Designing a Minibinder for the DNA Repair Protein RecO

Target, RecO from Synechococcales (possibly a single domain): MAKVRLIDVSLSLKASAIGERDRLLTVITPEEGITRLVVPGARRPGSSLAGAAPLRELRLLVASGRGSLGRVTQLEVRQTFAGLGQGLESLTAAQLLAELTLLLVQQGDPAPTSVELLRLHWQRLDQSAPGAQVLRETVAVAVQGTMHLLASGGLALPTDWCCGDHSPLAPPLGNWDWCCSFFPSEGFHRGRQPGAAMVLNGSELALLQRLQRQALPRRRADGDLMGPLPVWQRLLRLLRLWIGQHLQRQPRCLGFLEQLAANAANPQQASTRRSC

Starting binder, 94 residues: MDKEELIKAFQELVKELFKDIEKLRKRIEELTSDEDSREDVEEFKDMVKLLLELRIDRFKEKVKDDPDLVKEADKFLDKLKEIVDEYVEKFLKD

The predicted pose of the binder on its target:
Amino acid sequence: MAKVRLIDVSLSLKASAIGERDRLLTVITPEEGITRLVVPGARRPGSSLAGAAPLRELRLLVASGRGSLGRVTQLEVRQTFAGLGQGLESLTAAQLLAELTLLLVQQGDPAPTSVELLRLHWQRLDQSAPGAQVLRETVAVAVQGTMHLLASGGLALPTDWCCGDHSPLAPPLGNWDWCCSFFPSEGFHRGRQPGAAMVLNGSELALLQRLQRQALPRRRADGDLMGPLPVWQRLLRLLRLWIGQHLQRQPRCLGFLEQLAANAANPQQASTRRSC
Amino acid sequence: MDKEELIKAFQELVKELFKDIEKLRKRIEELTSDEDSREDVEEFKDMVKLLLELRIDRFKEKVKDDPDLVKEADKFLDKLKEIVDEYVEKFLKD
């Protein structure tokens, strides 16, 4: 008898065509980690399995046969994350987090925390209000989501102590002279150090430390996100350097998001970089 | 939804799609400045198609009570995907 198993929670990370009518769906699940599934007939018009698309929350029934990938027999879309279509920036950020998850999570290894984190940050991207500040919100979610997924995958950014003297890093409030130095291979050293890839002031490090919490940091008066776009761009660059040092590949959408953010801040530079 | 609201919703959809297509066209041109970017362009093409699907899904939610309009939205999406494929294929031939 073919056994059918329930995957009650999954997040779709990738879907590619196979053959004329089918999809190969890559998901993350709490119990099985990264899992690849065949979705028969998913590309046929009117298919009941047409919901097998990337960047969705799915509930799946899967038939398991010997010597073959599992085959999806029933599919329920729990969340479409349709708001990710508000702009390229939100889509790029969601795809960045999917790509990072694929780099950090292995097939067959339970990953309930990574599923919870990815869902959380996709929901935030999905629910972002359109407007002039949507890019800043998007980059902030991408920065925090990246930090959270790295920590869950064992590559946490070490914001809380100095790599050189092994003492806690606690930037004093209001001290403009306080700084720390970031080295992608090691982490953070107290003060300004020669050869640092970046030097951060106390507010920037405090922001990184604050991002370990679940909530994004917002002002109490109006609920607006703390930190201007240039600060969030610097933190995104910092994470790119960390990932480049510690993973064999980088998420492609990390560079794309960084470029989209830079072009929005400097439209003149974006125009001059165009080539024919 | 009355007829005027439907027309306005469709006009906004088309306006936003053209803005996204223009941004993506610029990115494709930047990516193909290097010979080794073919895989990047194919991945970016798939992202374009996903974005188009997401925007059409939002439109379909607005018109969900009219199954004929839902079908027309799906046909429109298929045409948009064809256009993206043709544009990227033409670009990669150079």

The site spans two largely helical stretches of the target, Leu84 to Glu99 and Arg252 to Ala264, with Pro54 to Arg56 and a loop near the C-terminus. All structures and outcomes here are computed predictions, and none comes from an experiment. Each step makes replacements in the binder and compares the result with the parent sequence, the best design so far. The first parent is the starting binder, which has no reliable modelled position on the target.

Step 1. Q: What does Leu51Ala do in the binder's second helix?
A: Predicted affinity decreases, so Leu51 stays. Alanine offers less nonpolar surface, but neither version docks convincingly, so contacts cannot explain the loss.

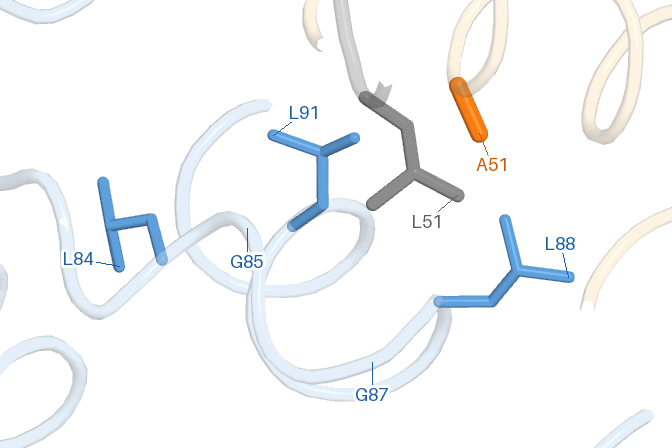
Leu51Ala near target Gly85, Leu88 and Leu91, with the old side chain gray, the new one orange and target residues blue. These views use one predicted model apiece and draw its polar contacts as dashes; the description keeps to bonds found in a majority of the models.

Step 2. Q: How does Leu54Asn, one turn further along, fare?
A: It is expected to reduce affinity and is dropped. This position may prefer a nonpolar side chain to an amide, though the placement remains too uncertain to tell.

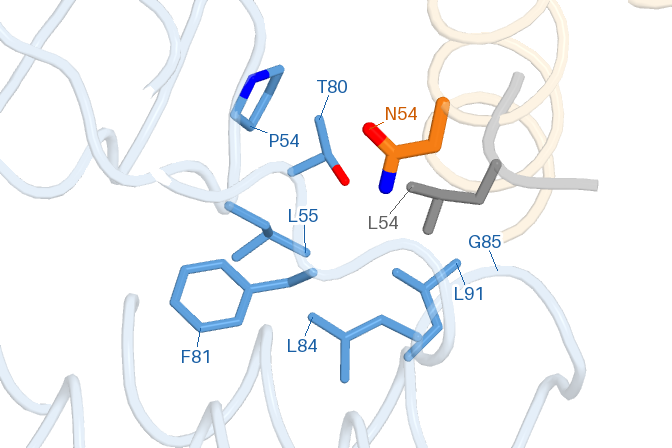
Leu54Asn with target Leu55, Leu84 and Leu91.

Step 3. Q: What follows from Arg58His, also in the second helix?
A: Predicted affinity hardly changes, and the parent sequence stands. The shorter, mostly neutral histidine hydrogen-bonds to the backbone of target Ala82, with no evident benefit.

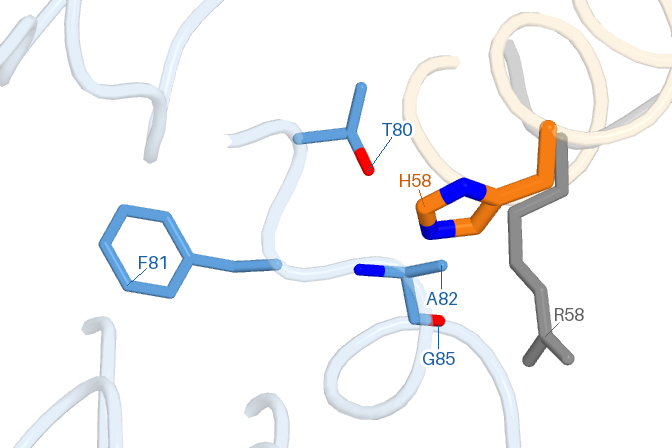
Arg58His near target Phe81 and Ala82, with the old binder overlaid on the new pose.

Step 4. Q: What happens with Leu51Gly+Leu54Asn?
A: Predicted affinity decreases, and the pair is discarded. No dependable pose emerges. Asn54 is already unfavorable alone, and glycine may add to the cost by removing a side chain and loosening the helix.

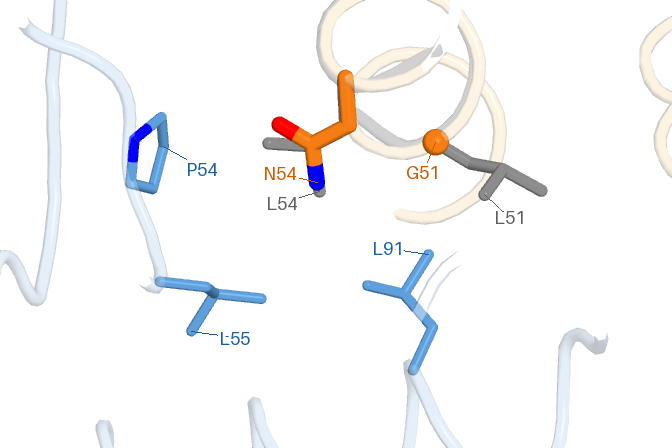
Leu51Gly+Leu54Asn near target Pro54, Leu55 and Leu91, with the old binder overlaid on the new pose.

Step 5. Q: Does reversing a charge in the first helix, with Lys23Glu, matter?
A: Expected affinity stays about level, so Lys23 remains. The glutamate only grazes target Leu88 and Leu260, which offer its charge no partner.

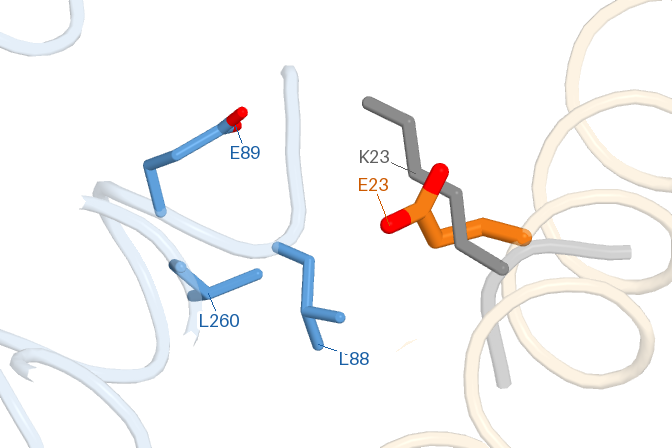
Lys23Glu with target Leu88, Glu89 and Leu260.

Step 6. Q: What comes of Arg55Thr+Arg58Leu?
A: The pair is expected to reduce affinity and is set aside. The second helix loses two positive charges, but without a trustworthy pose neither replacement can be singled out.

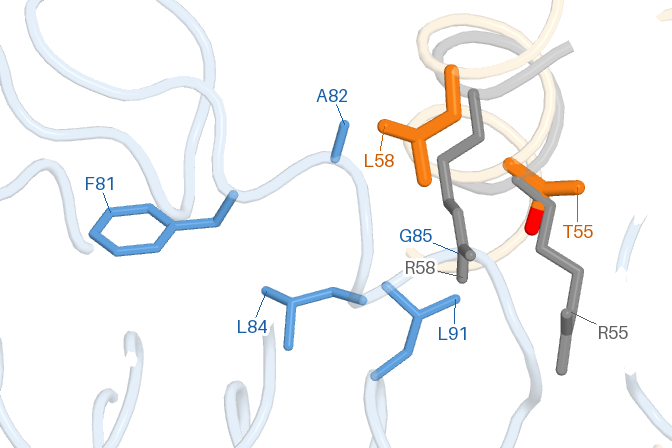
Arg55Thr+Arg58Leu near target Ala82, Leu84 and Gly85, with the old binder overlaid on the new pose.

Step 7. Q: And Lys26Leu+Arg55Tyr, with one replacement in each of the first two helices?
A: Predicted affinity decreases, leaving the parent sequence in place. Docking stays unresolved. Loss of Arg55 is shared with step 6, but is not isolated in either.

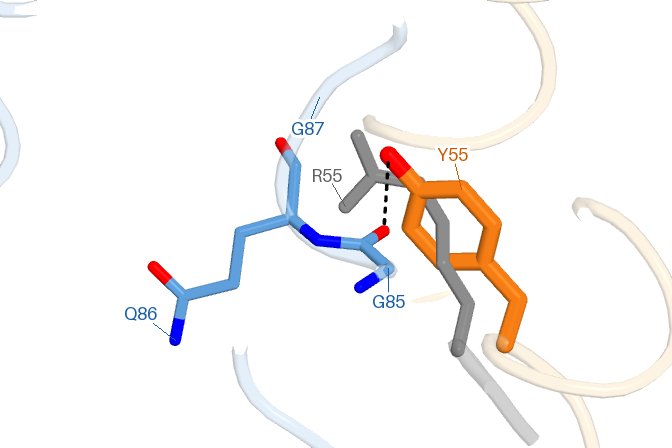
Arg55Tyr with target Gly85, Gln86 and Gly87.

Step 8. Q: How does the second helix respond to Asp40Glu+Leu54Glu?
A: Affinity is predicted to decrease, and both are dropped. There are no reliable contacts to interpret, though a second polar side chain at position 54 fits a preference for nonpolar ones.

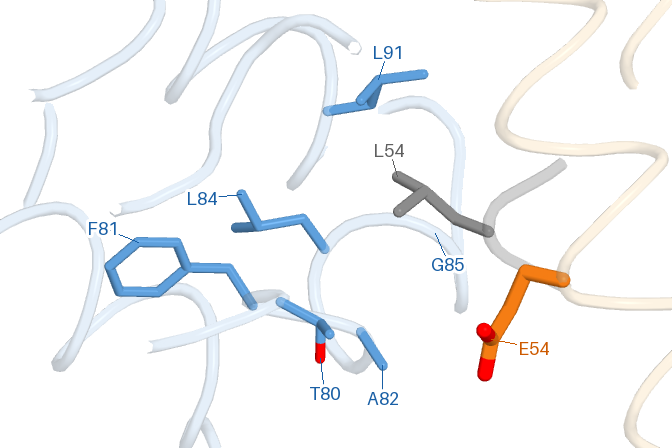
Leu54Glu with target Phe81, Leu84 and Leu91.

Step 9. Q: What is the effect of Lys26His+Leu54Ile?
A: Predicted affinity is essentially unchanged, so neither is kept. His26 makes no lasting target contact, while Ile54 rests against target Leu55, Leu91 and Gln95. Staying hydrophobic may be why isoleucine is tolerated.

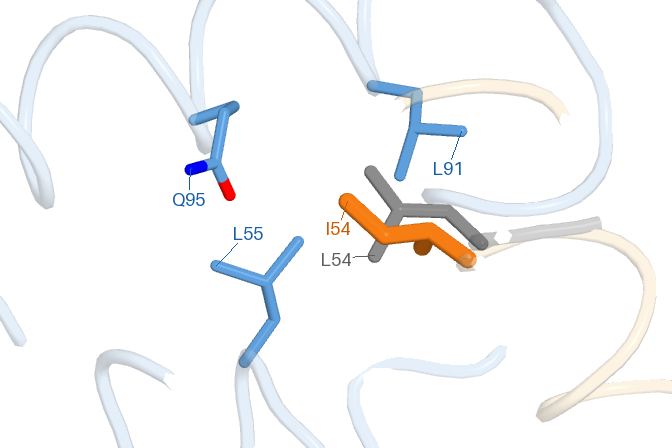
Leu54Ile near target Leu55, Leu91 and Gln95, with the old binder overlaid on the new pose.

Step 10. Q: What does Arg27Met+Arg58His do?
A: Predicted affinity increases greatly, and this becomes the parent sequence. The binder now has a defined pose: Met27, in the first helix, lies against target Phe256, Gln259 and Leu260, and His58 meets target Gln86. A flexible, nonpolar methionine plausibly suits this oily patch better than a charged arginine. His58 alone makes little difference in step 3, which points to Met27, although it may need His58 alongside.

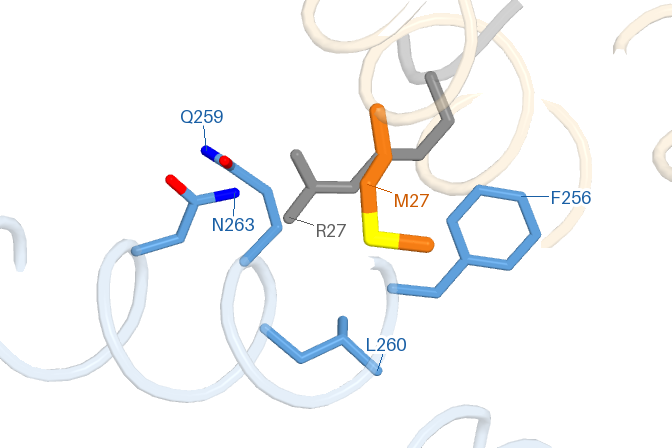
Arg27Met with target Phe256, Gln259 and Leu260.

Step 11. Q: What does Lys23Gln bring to this parent?
A: Expected affinity barely moves, and the replacement is not kept. Both side chains lean on target Leu88, so removing the charge leaves that contact intact.

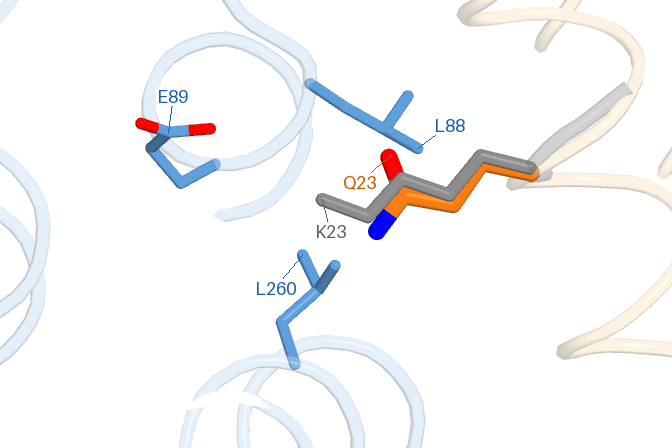
Lys23Gln with target Leu88, Glu89 and Leu260.

Step 12. Q: How does Met47Tyr, in the second helix, compare?
A: Predicted affinity is about the same, so Met47 stays. The aromatic ring keeps target Gln95 and Cys253 but trades Leu91 and Thr92 for Phe256. Binder Glu43 gains a salt bridge to target Arg252, and binder His58 a hydrogen bond to target Gln86. The gains and losses may simply cancel.

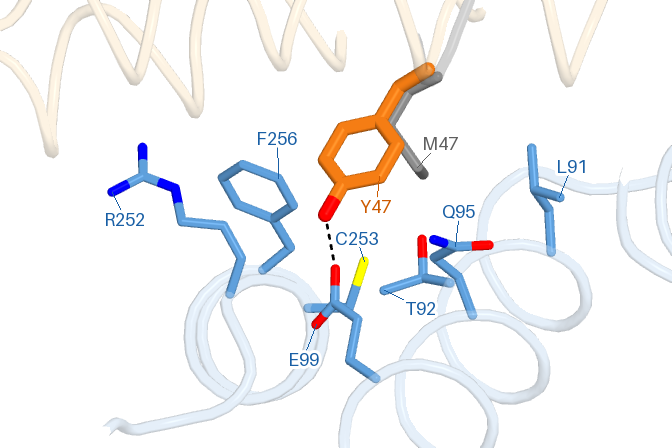
Met47Tyr with target Leu91, Gln95, Cys253 and Phe256.

Step 13. Q: What results from Ile28Met+Arg55Glu?
A: The pair is expected to reduce affinity sharply and is rejected. In the parent, Ile28 touches target Phe256 and Arg55 hydrogen-bonds to the backbone of target Gly85; afterwards, the defined pose is gone. Glutamate cannot donate a hydrogen bond as arginine does, a plausible cause, but Met28 may also contribute.

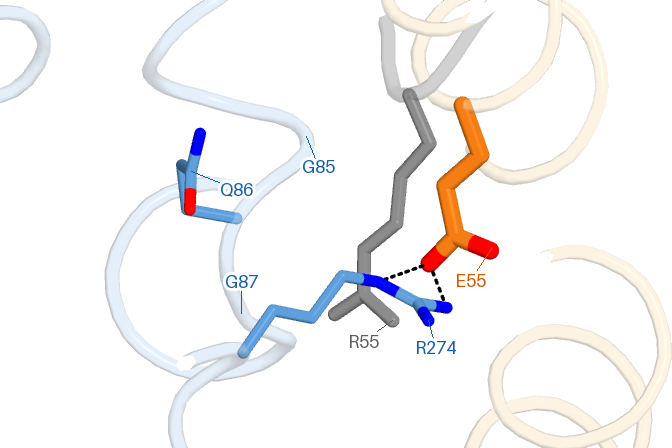
Arg55Glu with target Gly85, Gln86 and Gly87.

Step 14. Q: What about Lys23Gln+Ile28Phe, both in the first helix?
A: Predicted affinity increases, and both are carried forward. Gln23 reaches target Leu260 as well as Leu88, and Phe28 takes over the contact with target Phe256. Binder Glu43 moves away from target Glu99 and Phe256 to pair with Arg252, while binder Arg55 bonds to the backbone of target Gln86. Since Gln23 alone is neutral, the larger aromatic side chain probably matters, perhaps in concert with it.

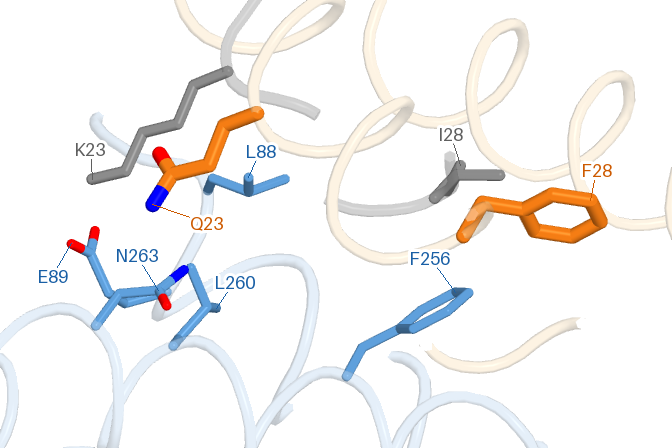
Lys23Gln+Ile28Phe with target Leu88, Phe256 and Leu260.

Step 15. Q: What happens with Glu30Trp, further along that helix?
A: It is expected to enhance affinity and joins the parent sequence. Like the glutamate, Trp30 hydrogen-bonds to target Gln259, but its broad ring also lies against that residue and target Thr272. The pose shifts: binder Lys19 bonds to the backbone of target Gln86, binder Asp20 nears the like-charged target Glu89, and binder Leu24 and Phe28 leave target Phe256. The added packing appears to outweigh these costs.

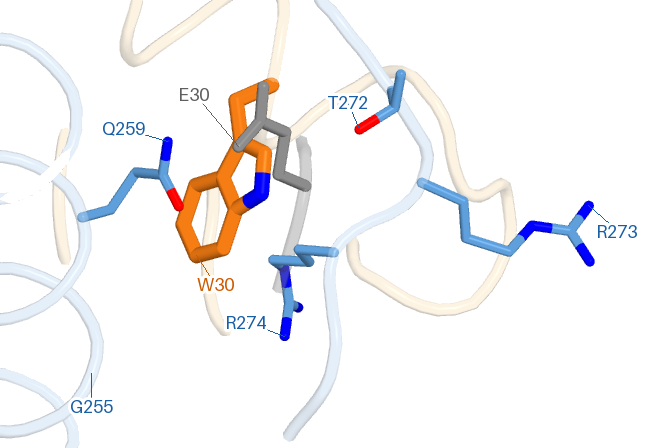
Glu30Trp with target Gln259, Thr272 and Arg273.

Step 16. Q: How does the neighboring Leu31Arg fare?
A: Predicted affinity decreases steeply, so Leu31 is retained. The leucine sits against target Phe256, whereas the arginine meets target Cys276 instead. The binder shifts, and its Lys19 loses target Gln86. A charged group is probably a poor substitute in this hydrophobic contact.

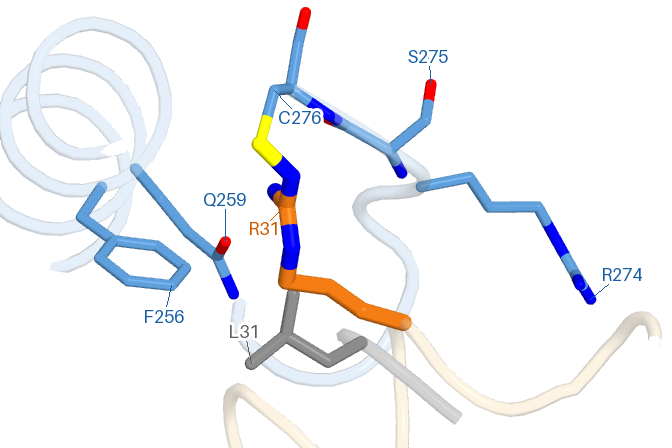
Leu31Arg with target Phe256, Gln259 and Cys276.

Step 17. Q: What does Asp57Glu do in the second helix?
A: It is expected to reduce affinity greatly and is not adopted. Asp57 forms a salt bridge with target Arg56, which Glu57 scarcely reaches. Binder Ser33 also loses its hydrogen bond to the backbone of target Arg273. The charge is unchanged, so the extra methylene probably spoils the geometry.

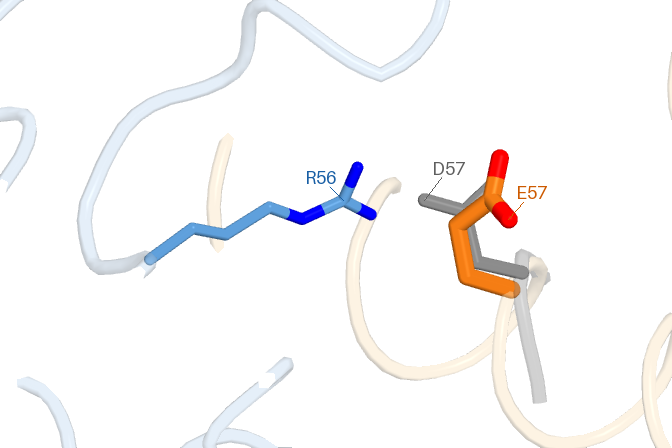
Asp57Glu with target Arg56.

The best design comes from step 15 and carries Lys23Gln+Arg27Met+Ile28Phe+Glu30Trp+Arg58His. Its interface is modelled with confidence, and its predicted affinity is far above that of the starting binder.

Final binder: MDKEELIKAFQELVKELFKDIEQLRKMFEWLTSDEDSREDVEEFKDMVKLLLELRIDHFKEKVKDDPDLVKEADKFLDKLKEIVDEYVEKFLKD

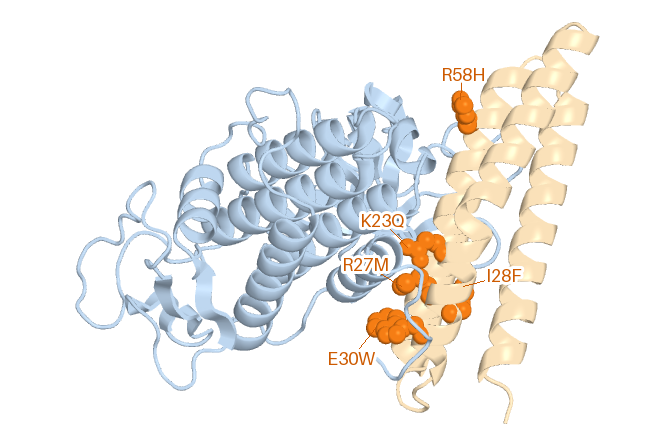
The whole final complex, with the target pale blue, the binder pale orange and side chains that differ from the start as orange spheres.

On this target, the predictions favor a hydrophobic center with a polar rim. In the binder's first helix, that means nonpolar Met27 and Leu31 against target Phe256, and a large aromatic at position 30 against target Gln259 and Thr272. Binder Leu24 and Phe44 cover target Leu88, while Met47, Leu50, Leu51 and Leu54 of the binder gather around target Leu91. Phe28 and His58 arrive in favorable pairs but make no steady target contact in the final model, so their roles are less certain.

At the rim, the predictions favor the short acid Asp57 opposite target Arg56, and support keeping Arg55 as a donor to the backbone of target Gly85. Binder Glu39 and Asp40 pair with target Arg252, and binder Gln23 hydrogen-bonds to target Asn263, although position 23 tolerates several polar side chains.

The models argue against arginine at binder position 31 and probably 27, small side chains at 51, polar ones at 54, and a longer acid at 57. Every variant lacking Arg55 also has lower predicted affinity, though each carries a second replacement.